# Side-chain changes in a minibinder against a NUDIX domain-containing protein

The target is a NUDIX domain-containing protein from Ligilactobacillus.

Target sequence: MKWENNYFEISGTENSFKIVQKTGGVVIAPQVLKKFILIRVKRMDQKEYWEFPRGFIENDESFEHGAIRELREEMNIVTSDIHDLGEIKIDSGLILSNVRMVLAKVPEYELSKIELQDSEKILDYRLFSIDELCNLIRNKELVDSFTRSICLELLLDKDI

Starting minibinder sequence: NEEEEEEELRRLRELLEPLVKRAINLMEEYKKGPSEEIEKKLKRVERAIRAVLSLIGDDLRRRQ

Co-folded model of the target and the binder:
Amino acid sequence: MKWENNYFEISGTENSFKIVQKTGGVVIAPQVLKKFILIRVKRMDQKEYWEFPRGFIENDESFEHGAIRELREEMNIVTSDIHDLGEIKIDSGLILSNVRMVLAKVPEYELSKIELQDSEKILDYRLFSIDELCNLIRNKELVDSFTRSICLELLLDKDI
Amino acid sequence: NEEEEEEELRRLRELLEPLVKRAINLMEEYKKGPSEEIEKKLKRVERAIRAVLSLIGDDLRRRQ
């Protein structure tokens, strides 16, 4: 049995099935000076979360180009200064996916140009220092797995 | 270094000034005729002001 759309395929047998993310994805930490931009998003459980922006990679698109495109589409941020932070697997026992974590260096003048994509899901954005991100984690307020994984990479980076 | 931090602060203040002017102009426009379009523009500029102020505040704390 098989179901699919542009981004996912669900297939398998009676006792075994899998979810495949066809083109992969990117999660992006946009950095302005010493702070990072997170968006406030409403999810399927109708709750709001602070998350790093993310999106699907299009066909024949690199992770770098996908990150540049997603920042432009979701926030009207223009930057090509993208740094690879490595791969993450969400649930390797169920989901076959290829998601890349990236750091996007954003000049401060882009702040005046930010325009959130008109949707009922993206509600706000804010800048957080690394210390503020740590506090969100301590207070159990940062629960998105992609976002927490990038936070770990940022904490391990000696240059932050 | 102090010279780079002074320049960053100067750039942030220069970025803030036109944002504040834009917010004032939009508020005057809203008084004349409230609309959803003006409301969205106000939200956008207020978020930008908040973001720039966050960076300025962080810079000032580091300089103490």

All structures and binding changes here are computed rather than measured, and each outcome reflects how a model judges the mutant's interface.

## The first helix and target Leu33 and Glu108

The first mutant carries arginine in place of the binder's Lys32, and the predicted effect is neutral. This position lies at the far end of the first helix, where neither side chain keeps a lasting contact with the target. The change preserves a positive charge away from the interface, which probably explains why it matters so little. The starting design remains the parent, meaning the best design so far, on which each new mutant is built and against which it is compared.

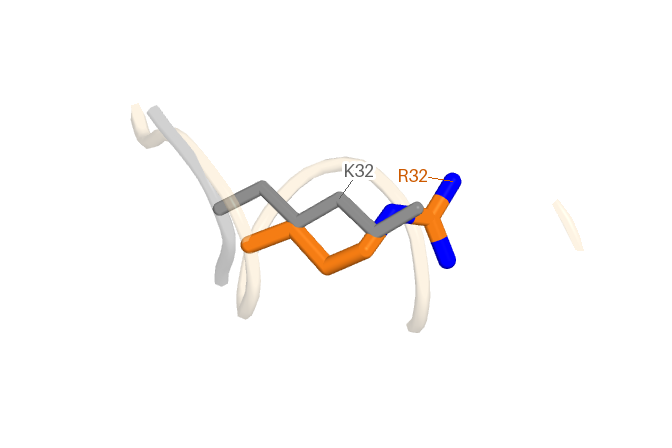
Arginine (orange) in place of binder Lys32 (gray), with no target residue, blue in these close-ups, near enough to be drawn. Only one of the repeated predictions is pictured each time, with dashes for its possible hydrogen bonds; the description keeps to bonds found in a majority of the models.

Isoleucine in place of binder Leu12 is computed to be strongly unfavorable. In the parent, this first-helix leucine rests against target Leu33 and Glu108, whereas isoleucine only grazes Leu33 and loses Glu108. The second helix is affected too: binder Ala51 leaves target Leu127, binder Leu55 gains target Leu111, and the hydrogen bond from binder Ser54 to target Lys35 gives way to one from the backbone. Isoleucine is about as hydrophobic as leucine but branches closer to the main chain, so the likely cause is a mismatch of shape. The parent keeps Leu12.

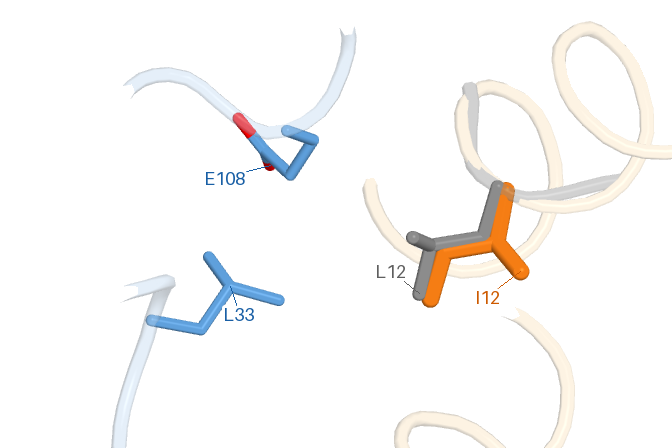
Isoleucine in place of binder Leu12, beside target Leu33 and Glu108.

## The second helix near target Lys34 and Lys35

With histidine in place of binder Arg61, predicted binding is essentially unchanged. The arginine, near the end of the second helix, holds its positive charge close to that of target Lys35. Histidine is shorter and mostly uncharged, and it makes no regular contact with the target. Removing a like-charge pair might be expected to help, but flexible side chains at the edge of an interface may avoid each other at little cost. The change is not kept.

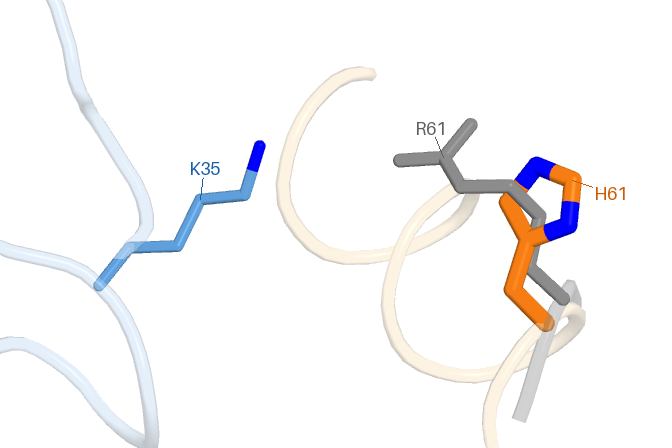
Histidine in place of binder Arg61, with target Lys35.

One position along, histidine in place of binder Arg62 is also computed to be neutral. The arginine lies against target Lys34, and histidine gives up that contact without forming another. This suggests that the contact, which brings positive side chains together, contributes little on balance. Arg62 stays.

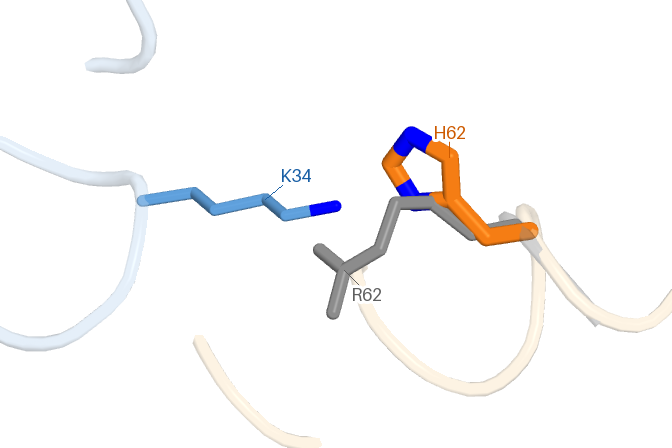
Histidine in place of binder Arg62, with target Lys34.

The next mutant has methionine in place of binder Leu55, and the predicted effect is negative. Leu55 nestles among target Val32, Leu33, Lys35 and Leu127, a largely hydrophobic patch. Methionine still meets Val32, Leu33 and Lys35 but loses Leu127, and binder Ala51, a helical turn away, parts from target Leu111 and Leu127. A longer, more flexible side chain seems to seat the binder less well than compact, branched leucine, with consequences beyond its own position. Leucine is retained.

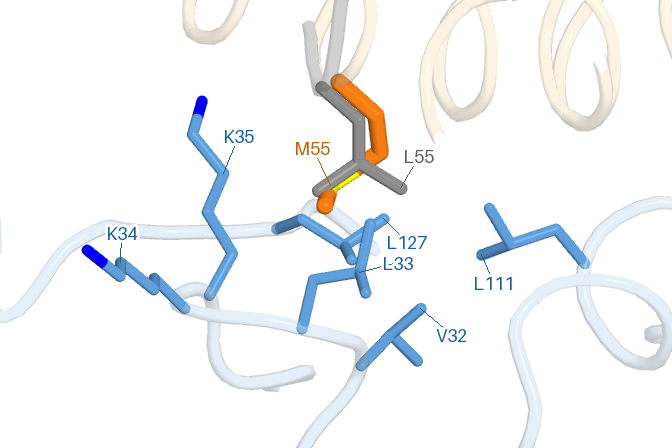
Methionine in place of binder Leu55, among target Val32, Leu33, Lys34, Lys35, Leu111 and Leu127.

## The target loop around Glu115

Aspartate in place of binder Arg44 has a strongly negative predicted effect. In the parent, this arginine extends from the second helix to lie against target Glu115. The mutant cannot be placed on the target with confidence, so its individual contacts cannot be interpreted. A reasonable inference is that a short, negatively charged side chain suits this acidic neighbor poorly, lacking the reach of arginine and turning attraction into repulsion. The change is discarded.

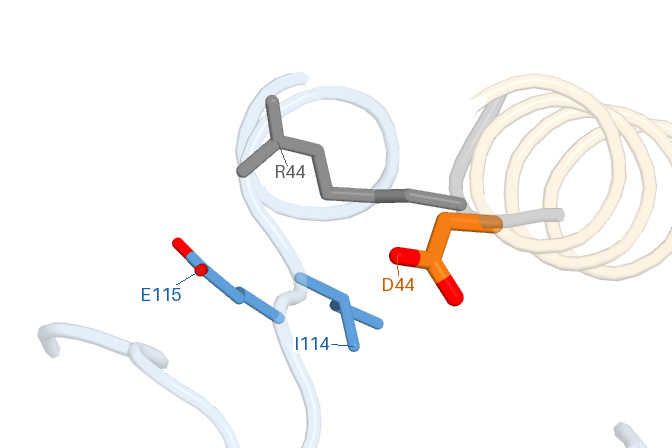
Aspartate in place of binder Arg44, with the mutant superimposed on the parent's pose near target Ile114 and Glu115.

## The contact face of both helices and its surroundings

Arginine in place of binder Ala23 is computed to be favorable. Neither residue at this first-helix position is in steady touch with the target, so the contacts do not explain the gain. Arginine is well suited to helices and adds a positive charge, and it might act through the binder's own structure or overall charge, though this is conjecture. The mutant becomes the parent, and Arg23 is carried forward.

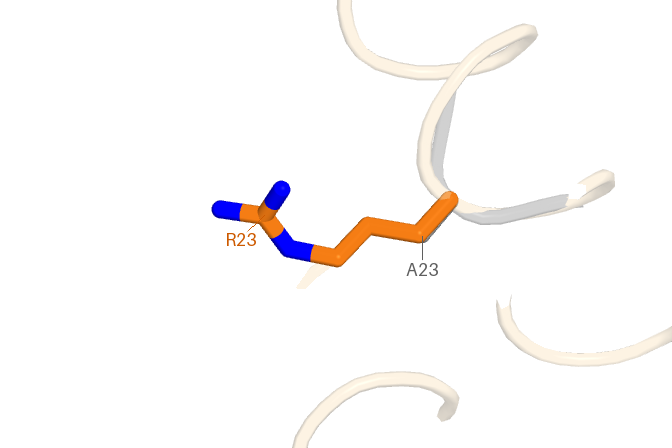
Arginine in place of binder Ala23, with no target residue close enough to show.

On this new parent, tyrosine in place of binder Glu8 gives a negative predicted effect. Glu8, early in the first helix, leans on target Leu33, and tyrosine does the same. An aromatic ring can look like a natural partner for leucine, yet here it picks up no new target residue. The contacts leave the loss unexplained, although the added bulk or the missing negative charge may be responsible. Glu8 is kept.

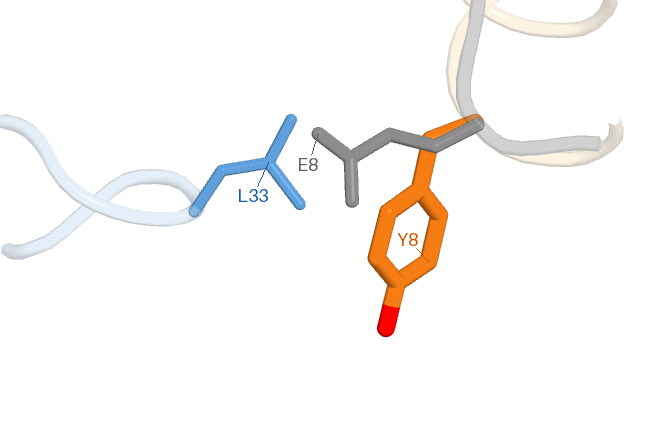
Tyrosine in place of binder Glu8, next to target Leu33.

A mutant with tryptophan in place of binder Arg50 is computed to be unfavorable. From the second helix, Arg50 engages a target strand: it forms a salt bridge with Asp124, donates a hydrogen bond to the backbone of Tyr125, and lies along Arg126 despite their shared charge. Tryptophan holds none of these contacts. The strand appears to suit a long, flexible side chain with a charged, hydrogen-bonding tip, for which a large rigid ring is no substitute. The parent retains Arg50.

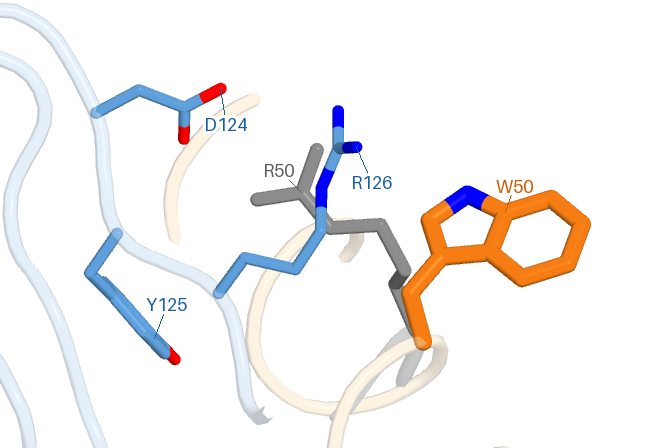
Tryptophan in place of binder Arg50, with target Asp124, Tyr125 and Arg126.

Alanine in place of binder Ser54 makes no appreciable difference to predicted binding. The serine, on the second helix, forms a hydrogen bond with target Lys35, while alanine simply rests against the same lysine. An exposed hydrogen bond competes with water and is often worth little, and alanine's preference for helices may offset whatever is lost. With no gain from the change, Ser54 stays.

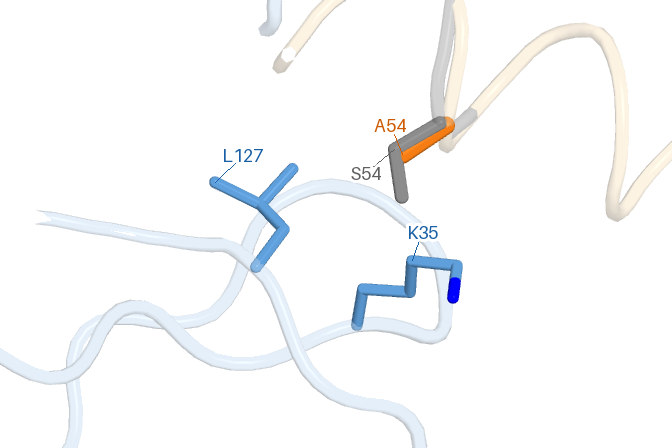
Alanine in place of binder Ser54, near target Lys35 and Leu127.

For glutamate in place of binder Asn25, the predicted effect is again neutral. This first-helix position has no persistent target partner before or after the change. Elsewhere, binder Arg44 gains a hydrogen bond to the backbone of target Ser112, which shows that a new contact in a modelled structure need not bring better predicted binding. The change is not carried forward.

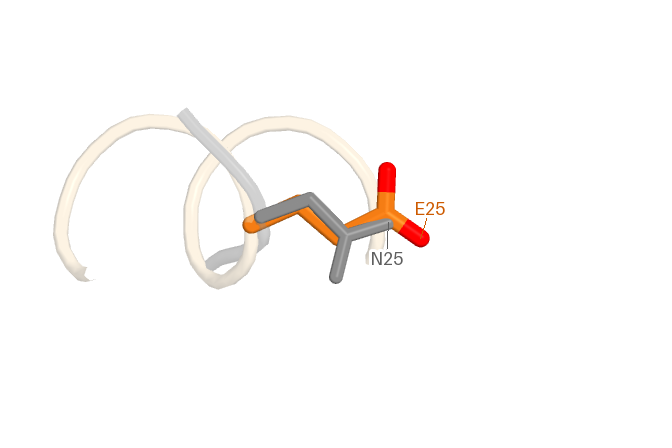
Glutamate in place of binder Asn25, with no target residue near enough to appear.

Isoleucine in place of binder Asp59 has a positive predicted effect. The position lies late in the second helix, and neither side chain makes a lasting contact with the target, so direct interactions do not account for the result. Aspartate is a relatively poor helix former, and replacing it might steady the segment just beyond binder Leu55. The removal of a negative charge could also play a part. This mutant, carrying both Arg23 and Ile59, becomes the parent.

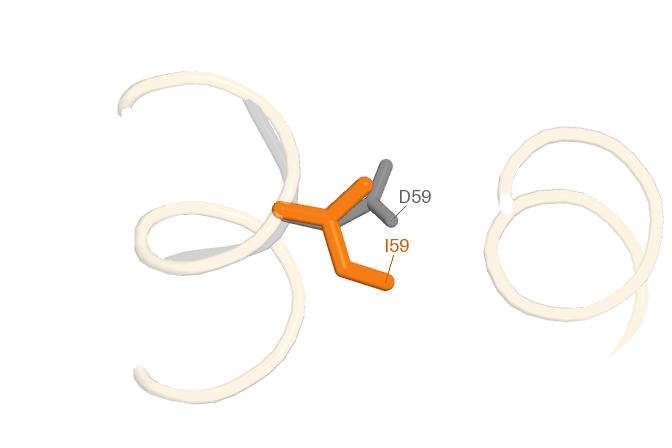
Isoleucine in place of binder Asp59, with no target residue close enough to be drawn.

## The first helix and target Leu33, Glu108 and Tyr109

Lysine in place of binder Leu15 is computed to be unfavorable. Leu15 sits against target Glu108 and Tyr109, both in a helix. Lysine touches the same residues but forms no salt bridge with the glutamate, and the backbone of binder Ala48 loses its hydrogen bond to target Tyr125. The site probably prefers a nonpolar side chain that can cover the tyrosine and the hydrocarbon part of the glutamate. A nearby acid is therefore not reason enough to introduce a positive charge, and Leu15 is kept.

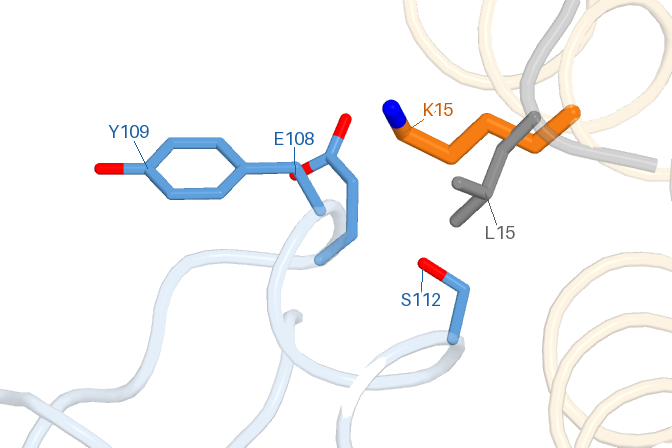
Lysine in place of binder Leu15, with target Glu108, Tyr109 and Ser112.

Farther along the first helix, glutamate in place of binder Met27 leaves predicted binding about where it was. Neither residue engages the target in a steady way. Exchanging a hydrophobic side chain for an acidic one is chemically a large step, but it seems to fall too far from the interface to matter there. The parent keeps Met27.

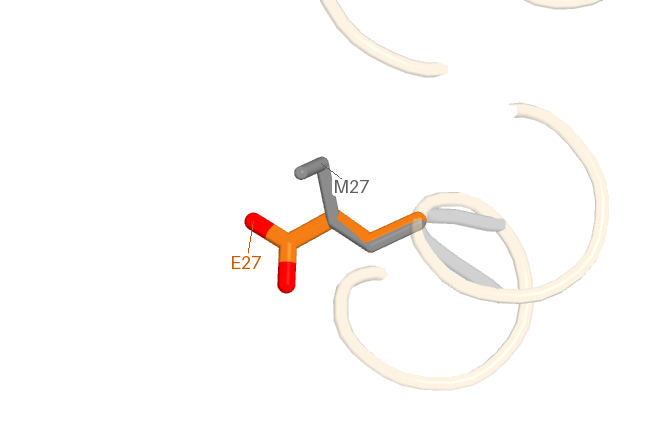
Glutamate in place of binder Met27, with no target residue near enough to show.

With aspartate in place of binder Glu8, the computed effect is neutral. The shorter acid still reaches target Leu33, as glutamate does. Set beside the unfavorable tyrosine, which was tried on an earlier parent, this suggests that modest size or negative charge matters more here than exact length. Glu8 remains.

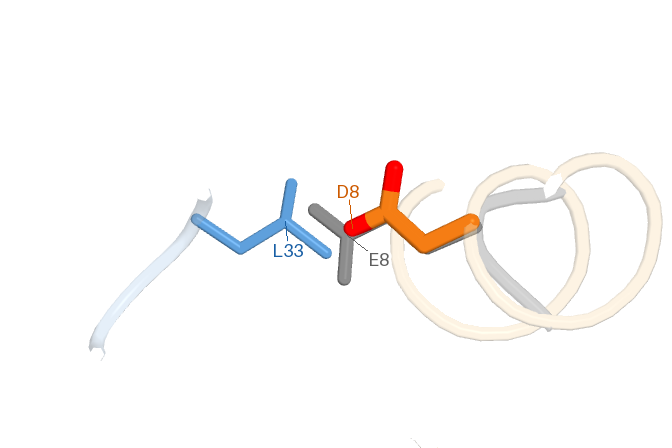
Aspartate in place of binder Glu8, next to target Leu33.

Isoleucine in place of binder Leu12 now returns on the parent carrying Arg23 and Ile59, and the predicted effect is negative. This time isoleucine makes proper contact with target Leu33, but it again loses Glu108, and binder Leu55 again gains target Leu111. The penalty is less severe than on the starting design. Losing Glu108 in both backgrounds supports the inference that leucine's shape is what lets this position span the gap between Leu33 and Glu108. Leu12 is retained.

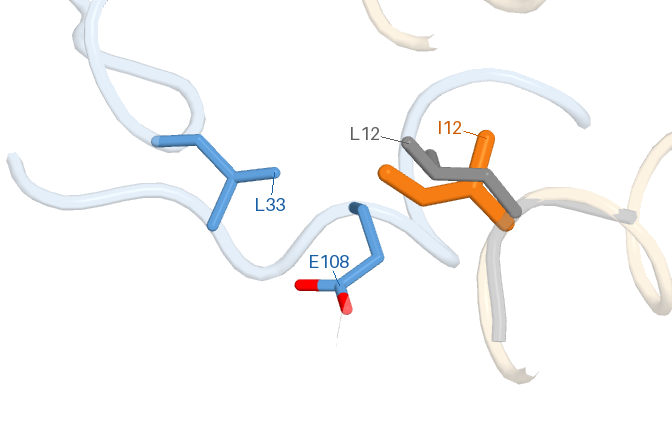
Isoleucine in place of binder Leu12, shown with target Leu33 and Glu108.

## The second helix at target Leu127 and Glu115

Methionine in place of binder Leu55, repeated on the current parent, is computed to be unfavorable. Here methionine keeps all of leucine's target partners, Val32, Leu33, Lys35 and Leu127, and the losses appear elsewhere. Binder Leu12 separates from target Leu33, binder Arg44 loses its hydrogen bond to the backbone of target Ile114, and binder Arg50 no longer lies against target Arg126. Loss of Leu127 therefore cannot explain both methionine mutants. What they share is disruption at other positions, which suggests that leucine helps set the placement of the whole binder. Leu55 stays.

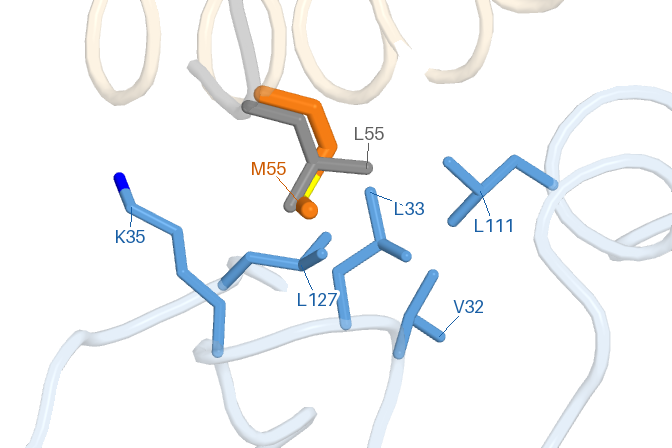
Methionine in place of binder Leu55, among target Val32, Leu33, Lys35, Leu111 and Leu127.

Lysine in place of binder Arg44 has a neutral predicted effect. In this parent, the arginine lies against target Glu115 and donates hydrogen bonds to the backbone of target Lys113 and Ile114. Lysine trades these interactions for a salt bridge with Glu115, apparently an even exchange. Together with the strongly unfavorable aspartate, this points to a preference for a long, positively charged side chain, which either basic residue can supply. The parent keeps Arg44.

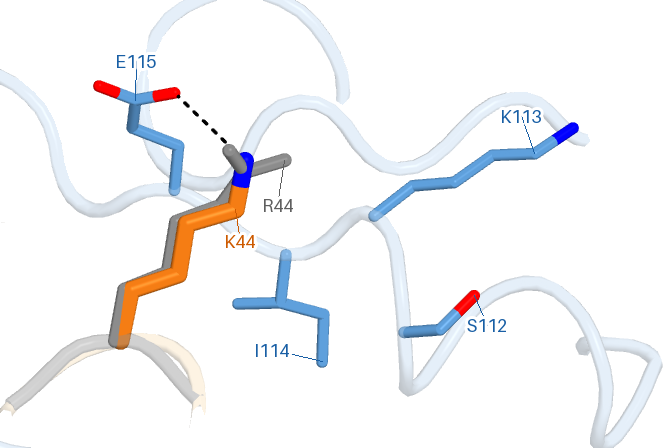
Lysine in place of binder Arg44, with target Ser112, Lys113, Ile114 and Glu115.

## The whole interface

The best design overall has arginine in place of Ala23 and isoleucine in place of Asp59. It is computed to be much more favorable than the starting design, and its interface is predicted with confidence.

Final minibinder sequence: NEEEEEEELRRLRELLEPLVKRRINLMEEYKKGPSEEIEKKLKRVERAIRAVLSLIGDILRRRQ

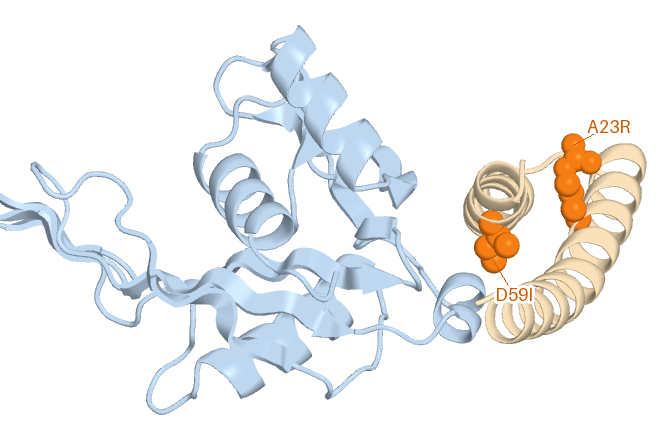
The final complex, with the target in pale blue, the binder in pale orange, and the binder's changed side chains, Arg23 and Ile59, as orange spheres.

The predictions favor a binder with closely fitted leucines at the center of the interface. Binder Leu12 spans target Leu33 and Glu108, binder Leu15 covers target Glu108 and Tyr109, and binder Leu55 occupies the patch formed by target Val32, Leu33, Lys35 and Leu127. Binder Ala51 and Val52 extend this surface onto target Leu111, although no mutant tests them.

Around that center, the predictions favor long basic side chains facing the target's acids and backbone: arginine or lysine at binder position 44 for target Glu115, and arginine at position 50 for target Asp124 and Tyr125. Binder Arg11, Lys40 and Arg47 form modelled salt bridges with target Glu108, Asp118 and Asp124, respectively, but their importance is untested. Binder positions 54, 61 and 62 tolerate the changes tried, and position 8 accepts either acidic residue.

The changes to avoid in the binder are aspartate at 44, isoleucine at 12, methionine at 55, lysine at 15, tryptophan at 50 and tyrosine at 8. On the whole, the predictions favor preserving the leucines and basic residues of the contact face and adding Arg23 and Ile59, whose computed benefit comes without any steady contact with the target.